# Reading a nanobody interface on a response regulator, one swap at a time

The target is a response regulator receiver protein from Spirosoma; proteins of this family typically take part in bacterial signaling by accepting a phosphate group. The sequence used here may be one domain of a longer protein. The binder is a nanobody, a single antibody domain that touches its target mainly through three loops, CDR1, CDR2 and CDR3. Both chains are numbered sequentially from the first residue shown, so the nanobody numbers do not follow an antibody scheme.

Target sequence: MYMDTRTERGLVIFIATDSDDEFYFYRQAFADVCPVAILYFFTRKGDLLDALKQDIYPKPALIVMDWNMAARKGYVVLSWLAQSPVWQVIPVVIMTDAHKPVDEVKCAQLGYELVLPKEPSYTKQLKQLRGLVRAFM

Starting nanobody sequence: DVQLQASGGGSVQAGGSLRLSCVASQNLSYNADLGWYRQVPGSQRERVALIHRRFISYAGSVEGRFTISRDNAKNSIYLQMNNLKPEDSAVYYCRALSGDVYWGQGTQVTVSS

Predicted complex (target, then binder):
């Protein structure tokens, strides 16, 4: 159970995606599966690493990250998270396209073993997100 | 250098049950991605079930029939397979992803109609 005496942390989810369609999907999906969740969105237009280093956001209970964001610039974001005592304990799930090869072993070497393919239907995607909320929040 | 030993396969009629076990030679990390995969000759291995901390996921074809679990005290993961169908016939492999990837030896499951 992710009970936090500061309720912000227990309810916060970071979503790093470079797709506007996925932005609307996550807002709709989390309104269903965890309506109390506070979502922070990070796109490729901004510098995700710089935003994290500014430390102006509440620490999340979960980071959901597209593979493209995770692998960008030689895995620089994952590497930074893994080396930070505060951030390294925060669960990260890496979401991939079902047909795109990804380097699971490299992610695991950085300490991020959970790599999931995006499900093909909204119903299956909701089920996947409910599982994540239950496991980490 | 982690060794995984899978067991529990066998022959069973459709509708039957089997329980697969996989024992690791050393403690597996709390954050390890543990799973069961299966392979029919001529095809690639497909993931059947995954457990990562409290997150569990199943392939659609087995959901509701198979249950993955882990016992950290015994360094073991299990796959309970109920209501087996002929299309579940395959060699089953356990896998651990924890810094590196480790595979167990296969165990054959054969389901006859």
């Amino acid at each position: 159970m992710y009970m936090d005496t500061r309720t912000e942390r227990g309810l916060v989810i970071f979503i790093a995606t470079d797709s506007d369609d996925e932005f609307y999907f996550y807002r709709q999906a989390f309104a269903d599966v965890c309506p109390v969740a506070i979502l922070y969105f990070f796109t490729r237009k901004g510098d995700l690493l710089d935003a994290l280093k500014q430390d102006i956001y509440p620490k999340p209970a979960l980071i959901v990250m597209d593979w493209n964001m995770a692998a960008r610039k030689g895995y620089v974001v994952l590497s930074w998270l893994a080396q930070s005592p505060v951030w390294q304990v925060i669960p990260v799930v890496i979401m991939t396209d079902a047909h795109k090869p990804v380097d699971e072993v490299k992610c695991a070497q950085l300490g991020y073993e959970l790599v999931l393919p995006k499900e093909p239907s909204y119903t299956k995607q909701l089920k996947q997100l409910r599982g994540l909320v239950r496991a980490f929040m | 250098d982690v060794q995984l030993q899978a067991s529990g396969g066998g022959s069973v009629q459709a509708g039957g049950s089997l329980r697969l076990s996989c024992v690791a030679s050393q403690n597996l990390s709390y954050n390890a991605d543990l799973g069961w995969y299966r392979q029919v000759p001529g095809s690639q291995r497909e993931r059947v079930a995954l457990i990562h901390r409290r997150f569990i996921s199943y392939a659609g074809s087995v959901e509701g029939r198979f249950t993955i679990s882990r016992d950290n005290a015994k360094n073991s993961i299990y796959l309970q397979m109920n209501n087996l169908k002929p299309e579940d016939s395959a060699v089953y492999y356990c896998r651990a992803l924890s810094g590196d990837v480790y595979w167990g030896q296969g165990t054959q499951v054969t389901v006859s109609s």

The structures below are computer predictions, and so are the judgments of which variant binds better; nothing here was tested at the bench.

The site on the target has two kinds of surface. One part is greasy: L114 and L116 on a strand, with G131, L132, A135 and F136 on a nearby helix. The other part is more polar and carries charge: E104 and Q109 on a helix, E113 and E119 in loops, and K127 and Q128 on another helix. V105 and A108 add small nonpolar patches beside E104.

In the starting design, CDR2 covers the greasy part. The binder's F55 packs against L114, L116, G131 and L132, while R53 rests on F136, H52 on L114, and R54 on A135, where its side chain also hydrogen-bonds to the backbone. CDR3 lies over the E104 helix: R95 forms a salt bridge with E104, L97 packs on E104, V105 and A108, and V101 packs on V105. D33 in CDR1 packs on E113, and the framework residue E63 pairs with K127.

Each variant below carries one swap and is compared with the best design so far.

## 1. R54T

This variant swaps the binder's R54, in CDR2, for threonine. It scores about level with the starting design, which stays the best design so far. R54 packs on the target's A135 and hydrogen-bonds to its backbone; the shorter T54 only grazes that residue. Since so much contact disappears with so little effect, the arginine's hold on A135 probably contributes little to the predicted affinity.

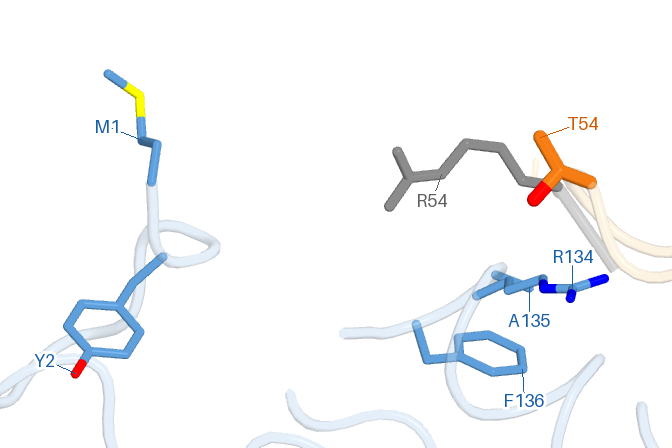
Close-up of R54T near target residues A135 and F136, with the old side chain gray, the new one orange and the target's residues blue. Each close-up shows one of several predicted models, with close polar atoms joined by dashes; a bond that most other predictions lack is treated as absent in the text.

## 2. S57E

Here the binder's S57, near the end of CDR2, becomes glutamate. The variant scores above the starting design and becomes the best design so far, so E57 is carried forward. S57 has no lasting contact with the target. E57 reaches Q128 and forms a hydrogen bond, although it also brings a negative charge close to the target's E119. The new bond likely outweighs that repulsion.

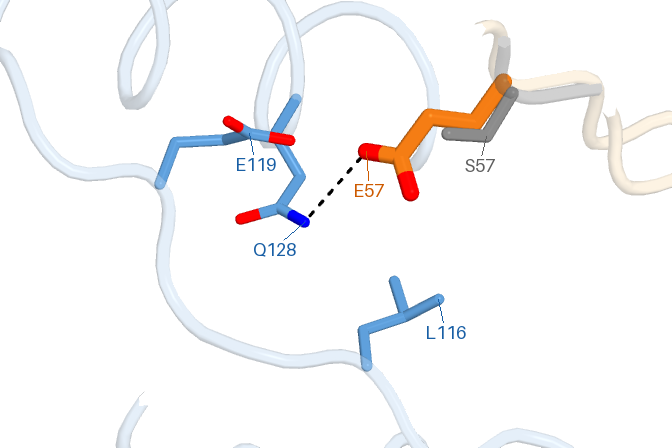
Close-up of S57E beside target residues L116, E119 and Q128.

## 3. E57N

The same position now changes from glutamate to asparagine, which is polar but shorter and uncharged. Predicted affinity is lower than for the best design so far, and E57 stays. The swap removes the like charge near E119, but it also loses the hydrogen bond to Q128, leaving N57 with only a slight touch on E119. The lost bond is a plausible reason for the drop: being polar is not enough if the side chain no longer engages Q128.

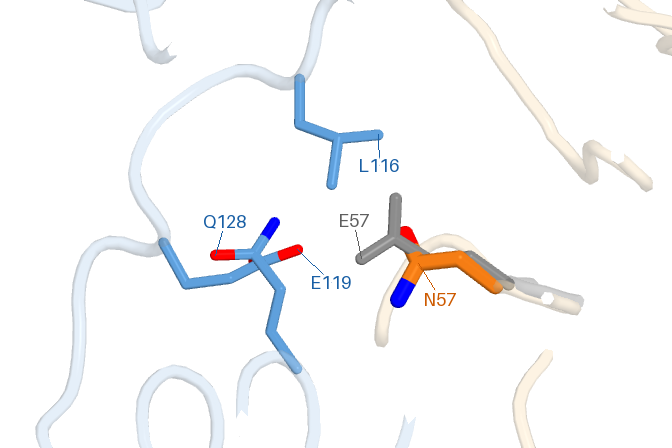
Close-up of E57N beside target residues L116, E119 and Q128.

## 4. E57R

This variant puts arginine at position 57, reversing the charge. It scores far below the best design so far, which is kept. E57 sits near the target's E119 and bonds to Q128; with R57, the prediction no longer settles on a dependable placement of the nanobody, so there are no new contacts to read. On paper, a positive charge should suit E119. The contacts do not explain why it fails here, and the result warns against choosing a residue by its nearest charged neighbor alone.

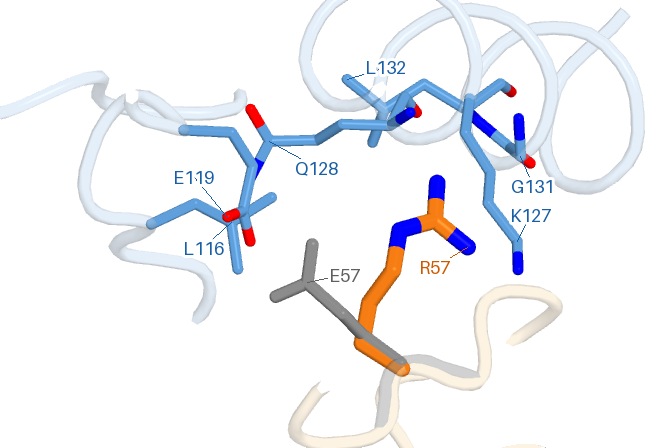
Close-up of E57R, with the variant laid onto the earlier design's pose, near target residues E119, K127 and Q128.

## 5. R54Y

Back at position 54, arginine is swapped for tyrosine. The predicted affinity is much lower, and R54 remains in the best design so far. R54 packs on A135 and hydrogen-bonds to its backbone, whereas the tyrosine variant has no trustworthy bound arrangement. Loss of the arginine's contacts is unlikely to be the whole story, because threonine gave up most of them at little cost. The bulky, rigid aromatic ring may simply fit poorly here.

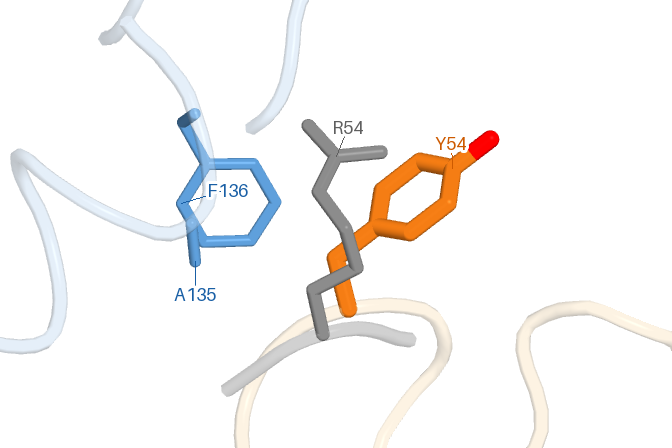
Close-up of R54Y near target residues A135 and F136.

## 6. H52I

The binder's H52, in CDR2, becomes isoleucine. This variant falls far below the best design so far, and H52 is retained. In that design, H52 packs on the target's L114 and F136, both greasy residues. Isoleucine is greasy too, so the swap looks reasonable, yet the predicted complex loses its definition. The contacts offer no clear reason. What can be said is that hydrophobic character alone does not replace histidine at this spot.

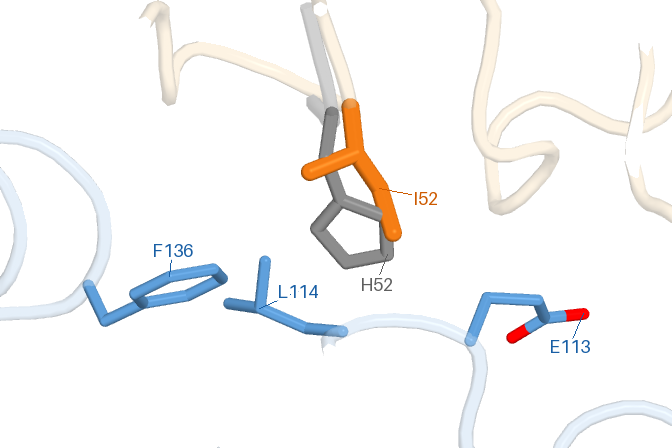
Close-up of H52I near target residues E113, L114 and F136.

## 7. G99R

In CDR3, the binder's G99 is swapped for arginine. The variant scores above the best design so far and takes its place, now carrying both E57 and R99. G99 lies lightly against the target's V105, A108, Q109 and E113. With R99, the residue's backbone forms a hydrogen bond to Q109. That bond does not come from the new side chain, so the arginine may help indirectly, or its positive charge may suit a surface that includes E104 and E113.

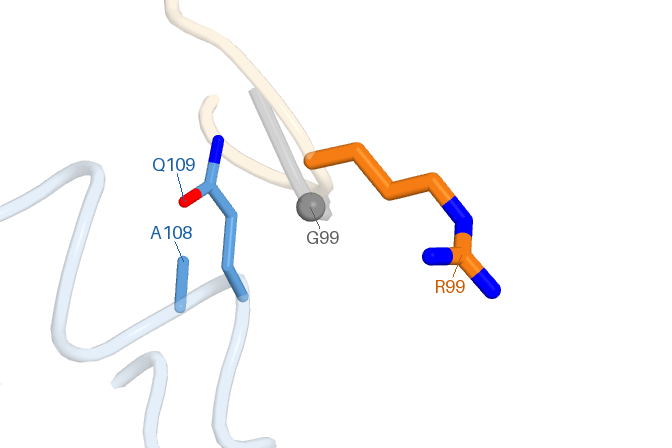
Close-up of G99R near target residues A108 and Q109.

## 8. V101E

V101, also in CDR3, becomes glutamate. Predicted affinity is lower, so V101 stays. The valine packs on the target's V105, and E101 still does so, which means contact as such is not what goes missing. What changes is that a negative charge now sits close to the target's E104. Repulsion between the two is the likely cost, along with placing a charged group where a nonpolar one had been.

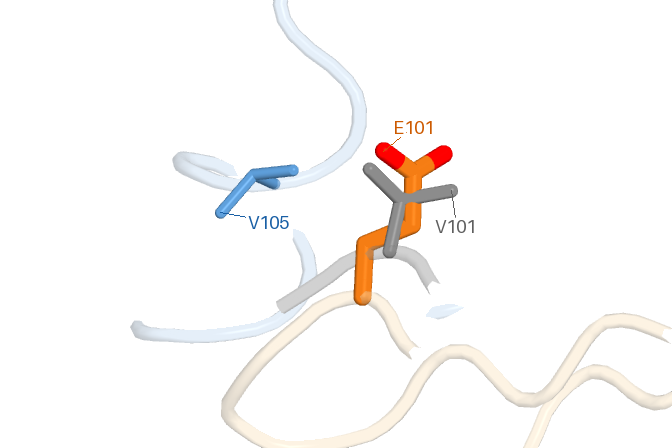
Close-up of V101E near target residue V105.

## 9. D33S

This swap replaces the binder's D33, in CDR1, with serine. It scores above the best design so far and is carried forward, joining E57 and R99. D33 packs on the target's E113 but holds its negative charge close to E104. S33 still packs on E113, and its side chain adds a hydrogen bond to that residue's backbone. The binder's L97 also gains packing on E113. Removing a negative charge from an acidic neighborhood probably helps, though the new bond could contribute as well.

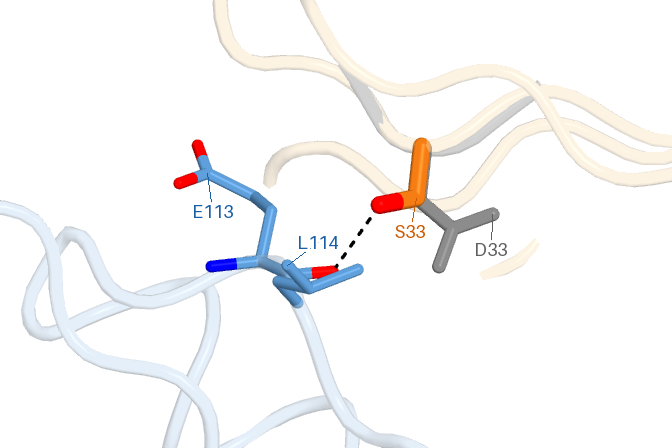
Close-up of D33S near target residues E113 and L114.

## 10. L97G

The binder's L97, in the middle of CDR3, is cut back to glycine. The variant scores far below the best design so far, and L97 is kept. Leucine packs on the target's E104, A108 and E113, joining the helix to the neighboring loop. Glycine has no side chain to fill that space, and the model no longer finds a convincing bound position. The lost packing is the natural explanation.

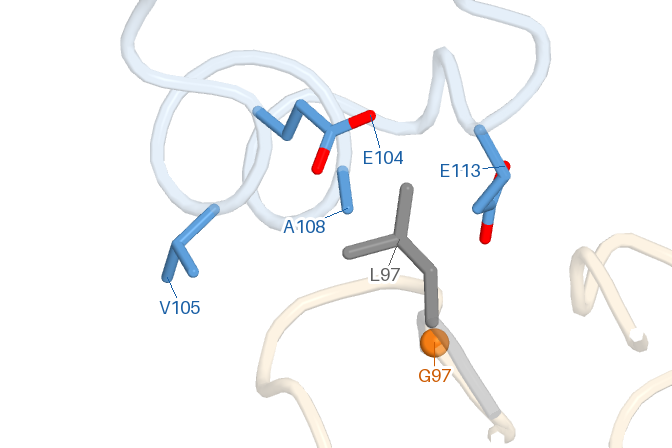
Close-up of L97G, with the variant laid onto the earlier design's pose, near target residues E104, V105, A108 and E113.

## 11. S98R

Next to L97, the binder's S98 becomes arginine. There is no real change in the ranking, and the best design so far keeps its serine. S98 only brushes the target's A108, Q109 and E113, while R98 forms a salt bridge with E113. A new salt bridge looks like a clear gain, but it does not always raise predicted affinity. One possible reason is that the benefit of pairing the charges is offset by the cost of stripping water from them.

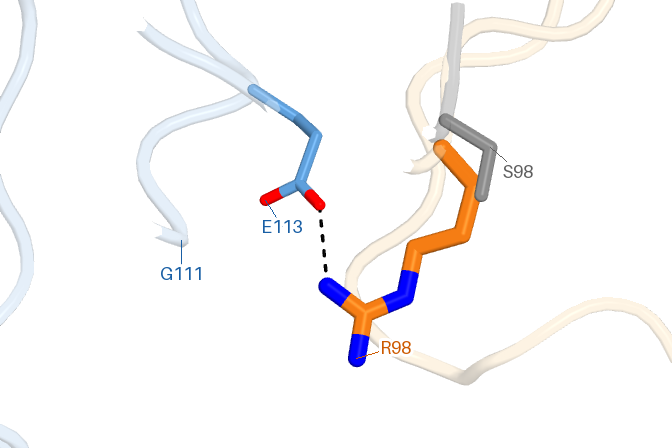
Close-up of S98R near target residues G111 and E113.

## 12. S33V

Position 33 is revisited, with serine swapped for valine. The result is a near tie, so S33 remains. Serine's hydrogen bond to the backbone of E113 is lost, as is L97's packing on E113. In exchange, V33 packs on both E113 and L114. The added greasy contact may make up for the lost bond. Like serine, valine is small and carries no negative charge, which fits the idea that removing D33's charge mattered here.

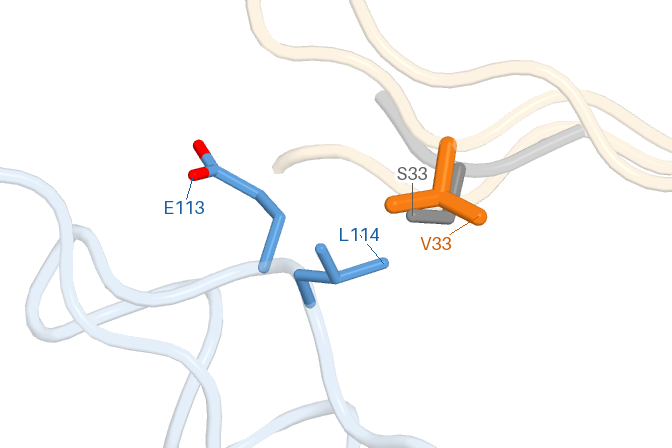
Close-up of S33V near target residues E113 and L114.

## 13. L97M

Leucine 97 is swapped for methionine, another nonpolar side chain of similar size. It scores about the same as the best design so far, which is unchanged. M97 packs on the same three target residues, E104, A108 and E113. Around it, R99 gains backbone hydrogen bonds to Q109 and E113 and V101 packs on E104, while S33 loses its packing on E113. The preserved central packing probably explains why so little changes overall.

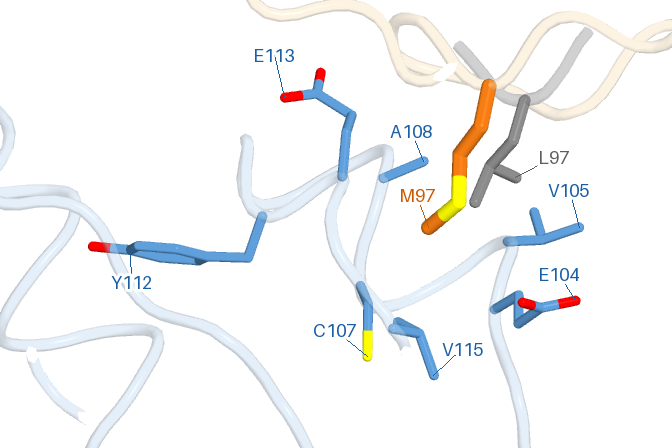
Close-up of L97M near target residues E104, A108 and E113.

## 14. E57K

Position 57 is tried with lysine in place of glutamate. The variant ranks far lower, and E57 stays in the best design so far. The hydrogen bond from E57 to Q128 cannot be traced in the variant, because the prediction gives no reliable docked arrangement. As with arginine, a positive charge near E119 sounds attractive but does not work in the model. The contacts leave the cause open.

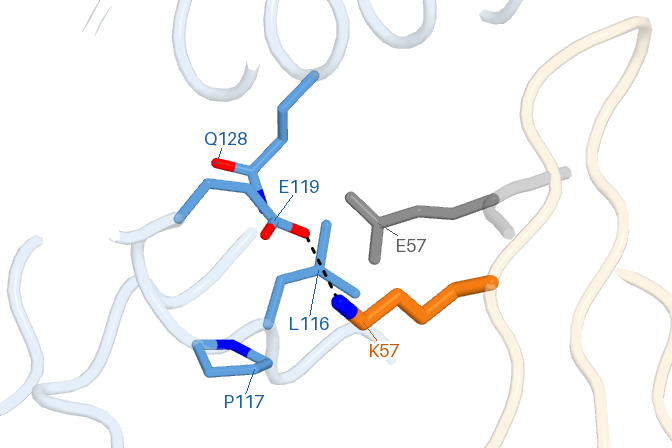
Close-up of E57K near target residues L116, P117, E119 and Q128.

## 15. L97W

L97 is now swapped for tryptophan, which is greasy but much larger. Predicted affinity is far lower, and leucine is retained. L97 packs neatly on the target's E104, A108 and E113; with W97, the two proteins are no longer placed together with any certainty. Since methionine is accepted here, the likely problem is size: the large ring system may need more room than this part of the interface allows.

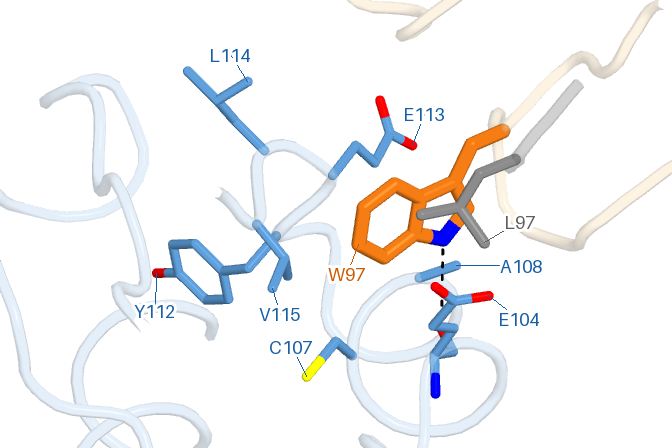
Close-up of L97W near target residues E104, A108, E113 and L114.

## 16. L97R

The same leucine is swapped for arginine. This too scores far below the best design so far, so L97 stays. With E104 and E113 both beside L97, a positive charge might seem welcome, yet no dependable complex is predicted. Leucine's role is to pack, and a charged side chain is probably a poor substitute in a spot that calls for a nonpolar one.

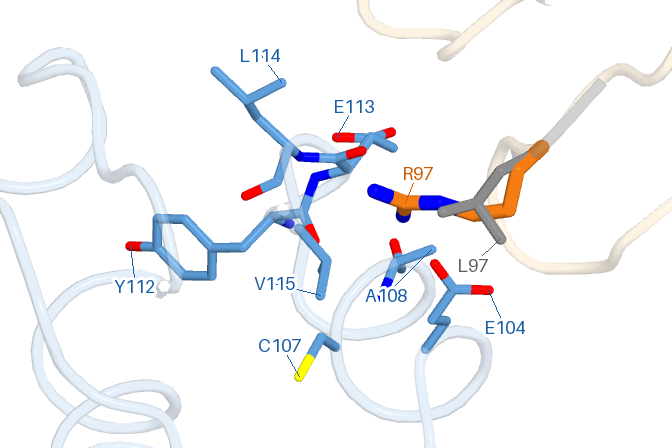
Close-up of L97R, with the variant laid onto the earlier design's pose, near target residues E104, A108 and E113.

## 17. R99K

Finally, the binder's R99 becomes lysine, keeping the positive charge. The two score about the same, and R99 is kept. The backbone hydrogen bond to the target's Q109 is present in both. That fits a position where a long, positively charged side chain is acceptable and its exact identity matters little.

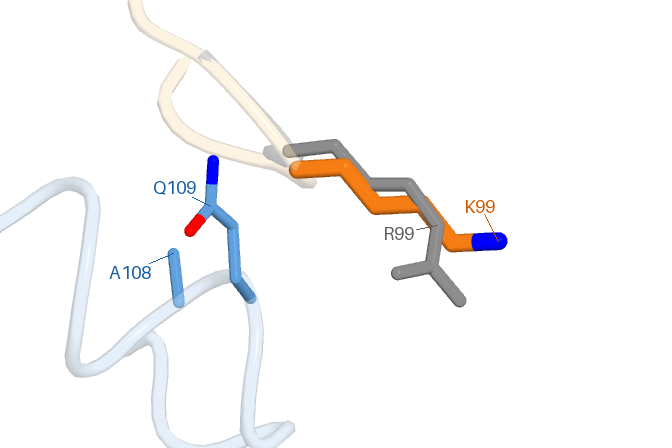
Close-up of R99K near target residues A108 and Q109.

## The final design

The best design overall is the one reached with D33S, carrying S57E, G99R and D33S together. It scores far above the starting design, and its predicted interface is well defined.

Final nanobody sequence: DVQLQASGGGSVQAGGSLRLSCVASQNLSYNASLGWYRQVPGSQRERVALIHRRFIEYAGSVEGRFTISRDNAKNSIYLQMNNLKPEDSAVYYCRALSRDVYWGQGTQVTVSS

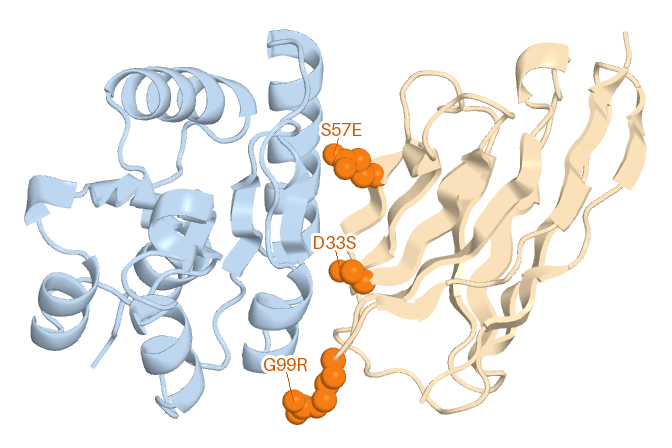
The whole final complex, with the target pale blue, the binder pale orange, and the side chains that differ from the start shown as orange spheres.

## What this target wants from a binder

The predictions favor a nanobody that fills the greasy part of the site with CDR2 and settles CDR3 along the E104 helix. In the final model, F55 covers L114, L116, L132 and F136, an aromatic match for a nonpolar surface, though no swap tested it. The same caution applies to R95 and E63, whose salt bridges with E104 and K127 look sensible but were never challenged.

Position 97 gives the clearest lesson. It wants a medium-sized, nonpolar side chain: leucine and methionine rank alike, while glycine, tryptophan and arginine all fail badly. Position 52 favors histidine over isoleucine, for reasons the contacts do not show. Position 54 tolerates arginine or threonine but not tyrosine, so bulk seems riskier there than lost contact.

Charge needs judging place by place. Near E104 and E113, the predictions favor avoiding extra negative charge: serine or valine suits position 33, with serine ranking above aspartate, and valine is better than glutamate at position 101. A positive side chain at position 99 is favored over glycine, and arginine and lysine serve equally well. Yet a salt bridge from position 98 to E113 brings no clear gain.

Position 57 is the useful exception. Glutamate, which can bond to Q128, is favored despite E119 nearby, while asparagine is weaker in the predictions and arginine and lysine are much worse. The broader lesson is to ask what a side chain actually touches, and whether it fits, before trusting a simple match of opposite charges.